Researcher: The target is a DNA-packaging protein: MAADTTTLTEKMRAALRISSTSEKITEEINDCIAACKMDLQDVGVKKLDETDALIIRAITLYCKAEFGYSDKSEQFWKSYECLKTHLSLSSEYTGGETPDSTDDEVNEEDIKNLFG

The starting binder is: SEEERARRIVRRMIEVLKELVSGRPRGRYLRENLDEYVSIFREGAEVYDNPEVRAMLNLLAERGEEAKRGSLAKLFEALRLVKKLVRRKRRAQ

A model of the two together, with the target as the first chain:
């Protein structure tokens, strides 16, 4: 069997159906990848291997929802949120740690309180 | 007045931080507005006397400036720290 040597960035370019190899487009793809990883870390996901099938799928859904030109953006977000929830509940991906956050979204009063 | 200017800076800074730390991270959107965000963090750091607040804002500005020439990852890390601080303060109430 041939080893998969395709980088995550190249996989995302293909998934987004982007033919351009410009540095700006590549930067935007990498920004989407970084944003997704941060979002997963926020809910306790520690296993972020770029070769892991579920991590690749999560990043693909995120990138399609955020970056792509598709009218299916809401469907991709729904799929991403479902997968993120599953990962956050899996000891394989979290190491069994409970995230120190709740699901409550940060609001304006929270920010005001931080500044005193 | 200088007081009125400081209030405008603080109000805009609160709006920006809420936007950046609530909901899903928006890498493309963050990149598109990066210059404005760095400027707001720097202005906020000049307005506030609290050294812990100033250190946080200077960190955000530094990571944002670095991101102009590279990855957003370190800026995302700094924003995640802000989220953690907010959540810890919420739990203490």
């Amino acid at each position: 069997m041939a080893a998969d040597t395709t980088t995550l960035t190249e996989k995302m370019r293909a998934a987004l159906r982007i033919s351009s190899t410009s540095e700006k487009i590549t930067e935007e793809i990498n920004d989407c990848i970084a944003a997704c990883k941060m979002d997963l870390q926020d809910v306790g996901v520690k296993k972020l291997d770029e070769t892991d099938a579920l991590i690749i799928r999560a990043i693909t859904l995120y990138c399609k929802a955020e970056f792509g030109y598709s009218d299916k953006s809401e469907q991709f977000w729904k799929s991403y949120e479902c997968l993120k929830t599953h990962l956050s509940l899996s000891s394989e991906y979290t190491g069994g740690e409970t995230p120190d956050s709740t699901d409550d979204e940060v609001n304006e009063e929270d920010i005001k309180n931080l500044f005193g | 007045s200088e007081e009125e200017r400081a209030r405008r800076i603080v109000r805009r800074m609160i709006e920006v931080l809420k936007e950046l730390v609530s909901g899903r991270p928006r890498g493309r959107y963050l990149r598109e507005n990066l210059d404005e965000y760095v400027s707001i963090f720097r202005e906020g750091a000049e307005v506030y006397d609290n050294p812990e607040v100033r250190a946080m804002l200077n960190l955000l500005a530094e990571r944002g400036e670095e991101a102009k020439r590279g990855s957003l990852a370190k800026l995302f890390e700094a924003l995640r720290l802000v989220k953690k601080l907010v959540r810890r303060k919420r739990r203490a109430q």

Modeller: All structures and binding outcomes here are computed predictions, not measurements.

Researcher: Following Gly27→Pro, how does the binder compare with the starting design?

Modeller: It is predicted to bind better and becomes the parent, the design to beat. Glycine only grazes target Asp31 and Ala35, whereas proline rests against both, plus Cys32 and Glu66. Its ring probably fills empty space and may stiffen the start of binder helix 2.

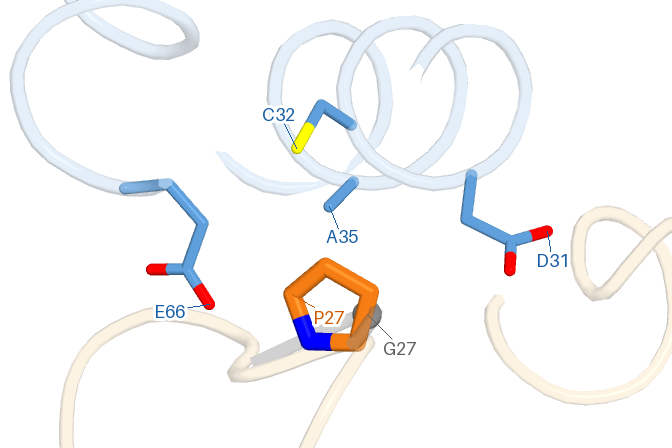
Gly27→Pro, with the old residue gray, the new one orange, and target Asp31, Cys32, Ala35 and Glu66 blue. These views use one predicted model apiece and draw its polar contacts as dashes; the text counts only contacts that most of the models share.

Researcher: Would Val10→Lys/Lys18→Ala/Tyr48→Ser bind better or worse than the parent?

Modeller: Better, by prediction, so all three carry forward. In binder helix 1, position 10 has no lasting contact either way, while Ala18 keeps target Glu108 but loses Asn107. Loop residue 48 gives up target Phe115, which binder Val82 now meets. These contacts don't clearly explain the gain, and no replacement can be credited alone.

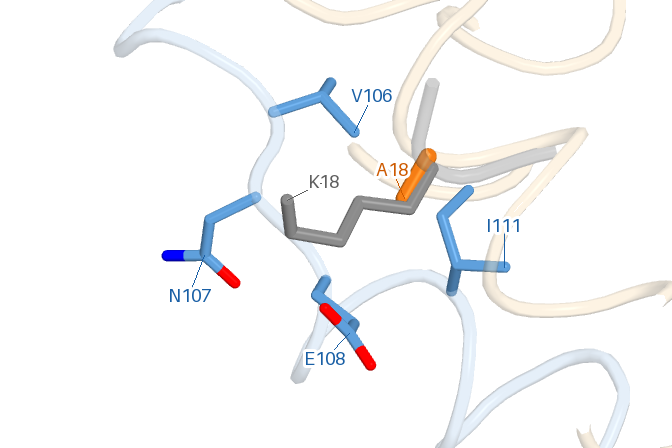
Lys18→Ala beside target Val106, Asn107, Glu108 and Ile111.

Researcher: Is it true that Leu17→Tyr/Pro25→Ala/Arg87→Leu would leave binding unaffected?

Modeller: No, predicted binding drops sharply. Binder Tyr17 still meets target Ile111 and Phe115, but loop residue 25 loses target Ala35, Met38 and Asp39, along with its backbone hydrogen bond to Tyr62. In helix 4, uncharged Leu87 cannot keep the salt bridge to target Asp42. Either loss could be costly.

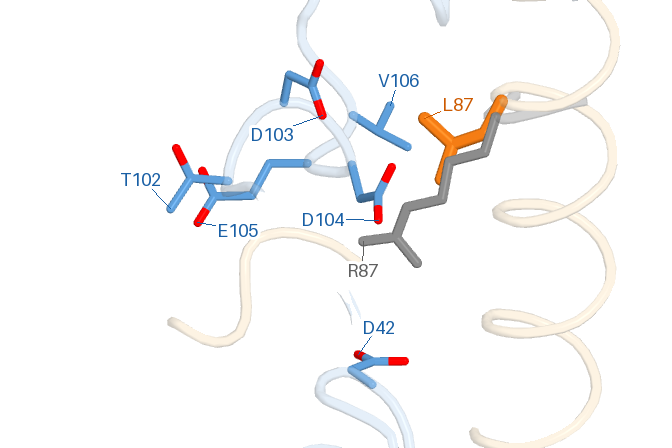
Arg87→Leu beside target Asp42, Asp103, Asp104 and Val106.

Researcher: Would Leu17→Phe/Arg24→Ile/Leu72→Phe be a stronger or weaker candidate?

Modeller: Much weaker, the predictions suggest. Both phenylalanines keep the leucines' partners: target Ile111 and Phe115 for position 17, and target Asp31 for 72. Binder residue 24 retains target Tyr62 but loses Trp77, Tyr80 and a salt bridge to Glu81. Isoleucine lacks arginine's reach and charge, though crowding by the new rings may also contribute.

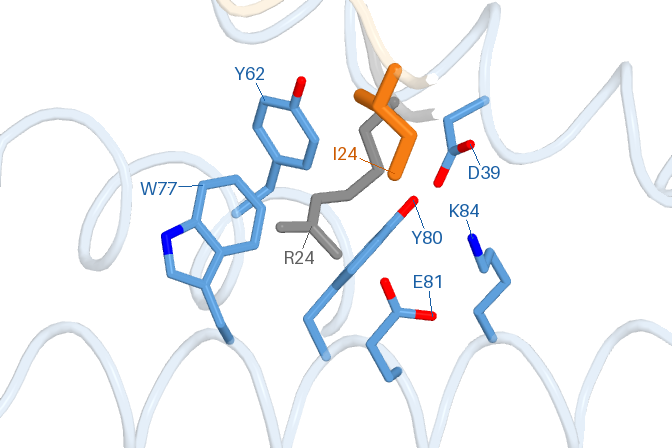
Arg24→Ile beside target Tyr62, Trp77, Tyr80 and Glu81.

Researcher: Where does Pro27→Tyr/Gly70→His/Lys83→Ala stand relative to the parent?

Modeller: Far behind in modelled binding. Binder Tyr27 touches the same residues as proline, and loop position 70 still only brushes target Glu27. In helix 4, Ala83 loses target Met38 and the salt bridge to Asp42; binder Arg87 loses its bridge there too. Lost charge pairing is a plausible cause, as is tyrosine's bulk.

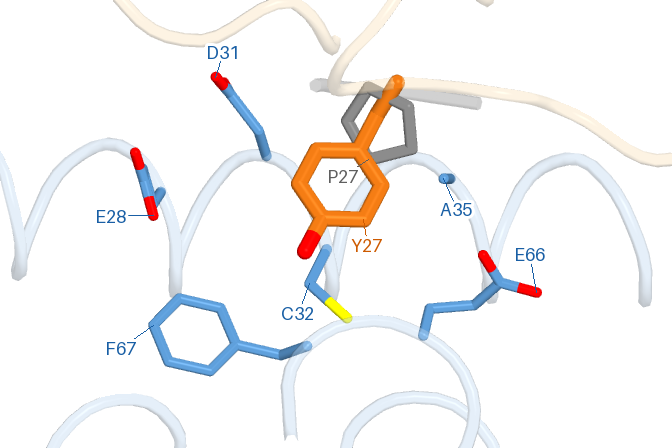
Pro27→Tyr beside target Asp31, Cys32, Ala35 and Glu66.

Researcher: Can Leu75→Phe/Arg80→Leu out-bind the parent?

Modeller: Yes, it is predicted to, and this mutant becomes the parent. In binder helix 4, position 75 has no lasting target contact before or after. Leu80 gives up a hydrogen bond to the backbone of target Gln41 but lies against Met38, Gln41 and now Asp42, while binder Leu79 also reaches Met38. Better nonpolar packing around that methionine may help, though Phe75 could act within the binder.

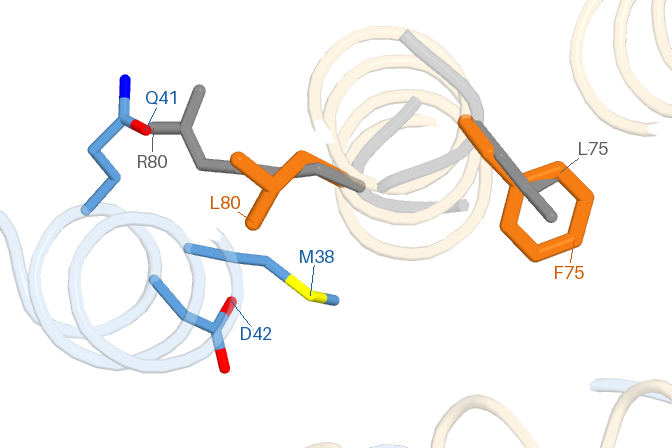
Leu75→Phe/Arg80→Leu with target Met38, Gln41 and Asp42.

Researcher: Following Val21→Leu, how does binding compare?

Modeller: It is computed to be comparable, so the parent stays. This helix 1 residue keeps target Ile111 and loses Val106. The hydrophobic patch seems to accept either side chain.

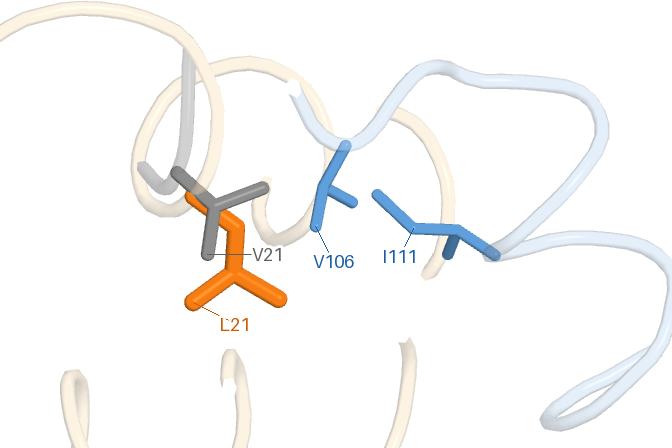
Val21→Leu beside target Val106 and Ile111.

Researcher: Would Val21→Leu/Arg90→Lys bind better or worse?

Modeller: Neither; the prediction is about the same. Binder Leu21 again keeps only target Ile111. In helix 4, Arg90 pairs with target Asp104 and Asp110, whereas lysine pairs with just Asp110, suggesting that the Asp104 bridge is dispensable.

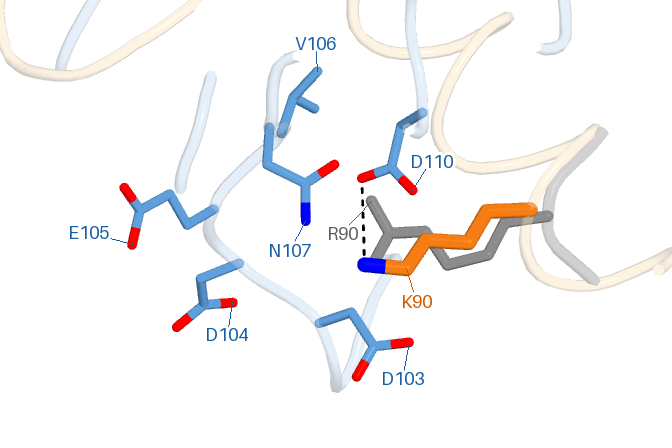
Arg90→Lys beside target Asp104, Val106 and Asp110.

Researcher: Would Arg26→Ser leave binding unaffected?

Modeller: Yes, essentially, according to the prediction. Either residue in this binder loop only skims target Glu66, so the charge probably adds little. Neighbouring Pro25 loses its packing against target Ala35, Met38 and Asp39, and the contacts don't explain why that is tolerated.

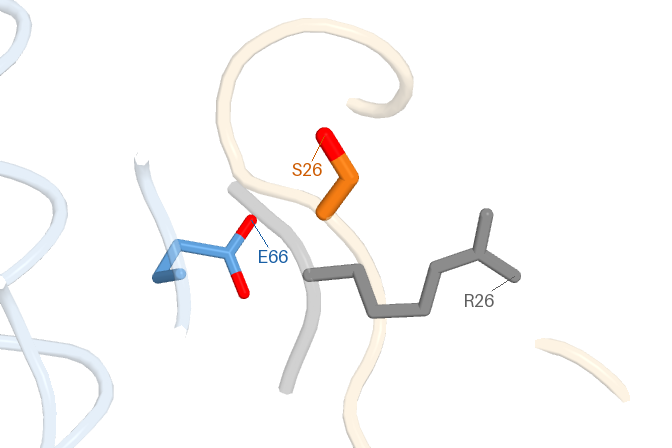
Arg26→Ser beside target Glu66.

Researcher: Is Val82→Ile/Leu85→Val/Gln93→His a stronger or weaker candidate?

Modeller: Neither; its modelled binding seems equivalent. In binder helix 4, Ile82 preserves the nonpolar contact with target Phe115, while the shorter Val85 scarcely reaches Leu114. The binder's terminal residue loses only a glancing touch on target Asn113.

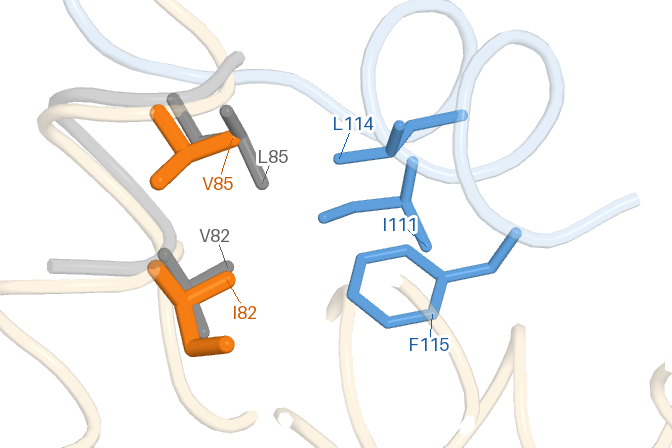
Val82→Ile/Leu85→Val beside target Ile111, Leu114 and Phe115.

Researcher: Where does Asn50→Ser stand?

Modeller: Level with the parent in predicted binding. One small polar residue replaces another in a binder loop, and neither holds a contact with the target.

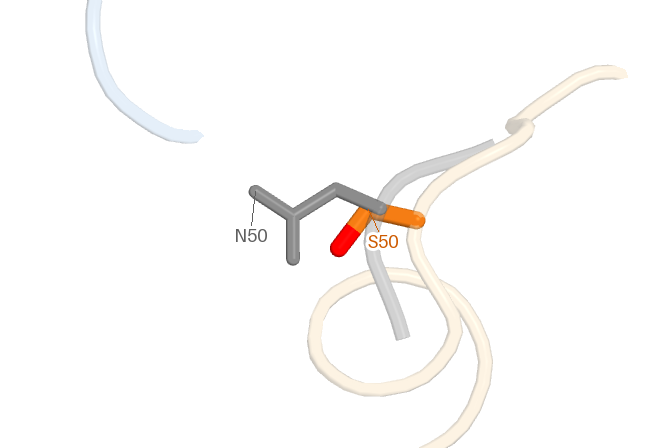
Asn50→Ser, with no target residue near enough to draw.

Researcher: Can Leu80→Thr/Val82→Trp out-bind the parent?

Modeller: No, it is predicted to fall far short. The smaller, polar Thr80 loses target Gln41 and Asp42 and hardly reaches Met38. Binder Trp82 adds target Leu114 to its Phe115 contact, but binder Met56 loses Phe115 and binder Val21 loses target Ile111. The mutant may leave a gap at one site while overfilling the other.

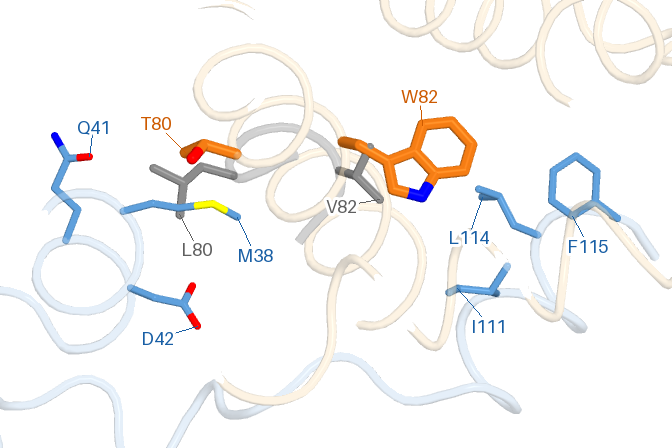
Leu80→Thr/Val82→Trp with target Met38, Gln41, Asp42, Leu114 and Phe115.

Researcher: Following Leu79→Pro/Leu80→Ile, how does the binder compare?

Modeller: It is expected to bind far worse. Position 79 loses target Met38, while Ile80 keeps Met38 but loses Gln41 and Asp42. Binder Arg24 also parts from target Tyr62 and Trp77. Proline lacks the backbone hydrogen needed inside a helix, so it may distort helix 4, although its effect isn't separated from isoleucine's.

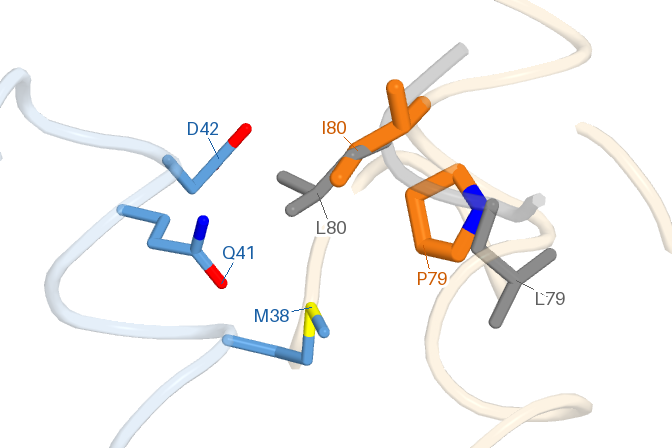
Leu79→Pro/Leu80→Ile with target Met38, Gln41 and Asp42.

Researcher: Would Leu85→Ala/Arg90→Lys bind better or worse?

Modeller: About the same, by prediction. Binder Ala85 largely withdraws from target Leu114, and Lys90 again keeps the bridge to target Asp110 without Asp104. As with valine earlier, a shorter side chain at 85 seems to cost little.

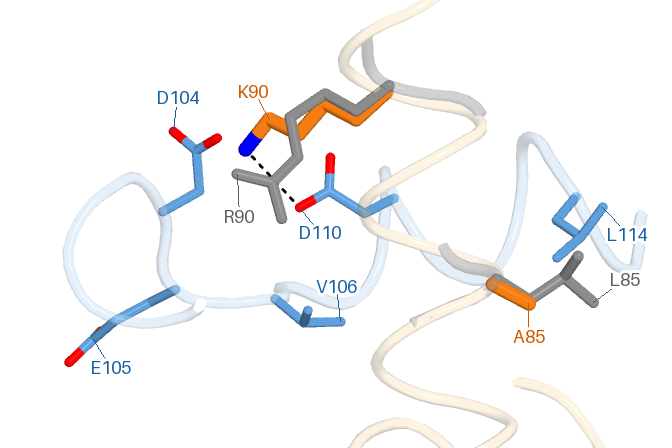
Leu85→Ala/Arg90→Lys with target Asp104, Asp110 and Leu114.

Researcher: Is it true that Arg24→Phe would leave binding unaffected?

Modeller: No, computed binding drops. Arginine lies against target Tyr62 and Trp77, whereas phenylalanine meets Asp39 instead. Binder Pro25 also loses target Ala35, Asp39 and its backbone hydrogen bond to Tyr62. A long, positively charged side chain probably suits those aromatic rings and helps seat the loop.

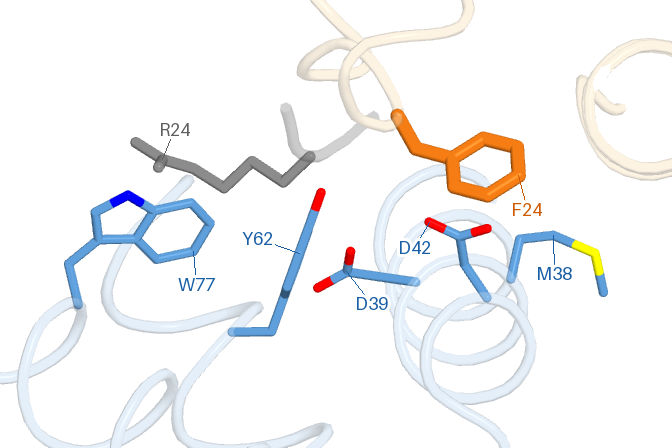
Arg24→Phe beside target Asp39, Tyr62 and Trp77.

Researcher: Would Ser39→Glu be a stronger or weaker candidate?

Modeller: Neither; it is predicted to be equivalent. This position in binder helix 2 makes no lasting target contact with either residue, so the added charge seems to go unfelt.

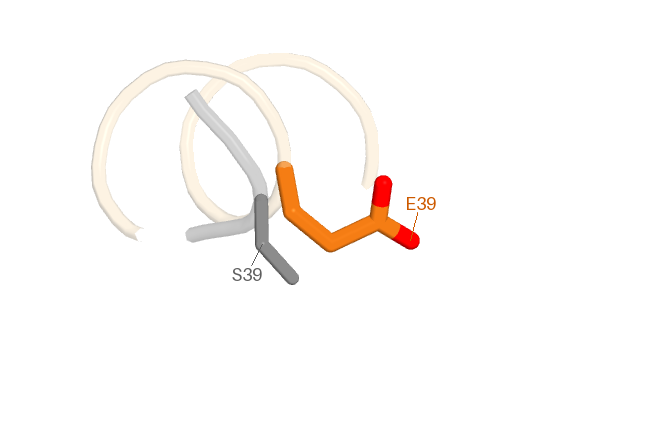
Ser39→Glu, with no target residue near enough to draw.

Researcher: Which design is best overall?

Modeller: The one carrying Val10→Lys/Lys18→Ala/Gly27→Pro/Tyr48→Ser/Leu75→Phe/Arg80→Leu. It is predicted to bind far better than the start, with a confidently modelled interface.

Its sequence is: SEEERARRIKRRMIEVLAELVSGRPRPRYLRENLDEYVSIFREGAEVSDNPEVRAMLNLLAERGEEAKRGSLAKFFEALLLVKKLVRRKRRAQ

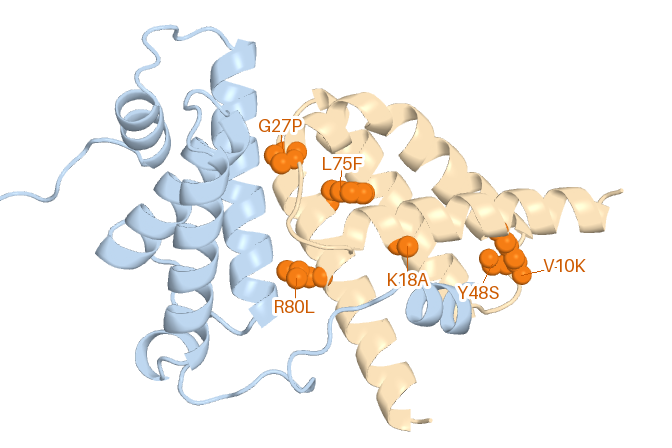
The final complex, with the target pale blue, the binder pale orange and side chains that differ from the start as orange spheres.

Researcher: What does this target want from a binder?

Modeller: The predictions favor proline at binder position 27, against target Asp31, Cys32, Ala35 and Glu66, and arginine at 24, against target Tyr62 and Trp77. Single replacements support both. Combined replacements point, less firmly, to Pro25 in the loop, leucines at 79 and 80 around target Met38, and positive side chains at 83 and 87 beside target Asp42.

In the model, the binder's hydrophobic residues 13, 14, 17, 21, 53, 56, 57, 82 and 86 cover target Val106, Ile111, Leu114 and Phe115, while binder Phe76 rests on target Ala34, Ala35 and Met38. Binder arginines 28, 31 and 90 pair with target acids, and lysine appears to serve equally at 90.

Binder positions 26, 39, 50, 85 and 93 tolerate the changes tried. The predictions disfavor hydrophobic replacements at 24 and, on the evidence of combined mutants, removing the charges facing target Asp42, proline within helix 4, and threonine at 80 together with tryptophan at 82.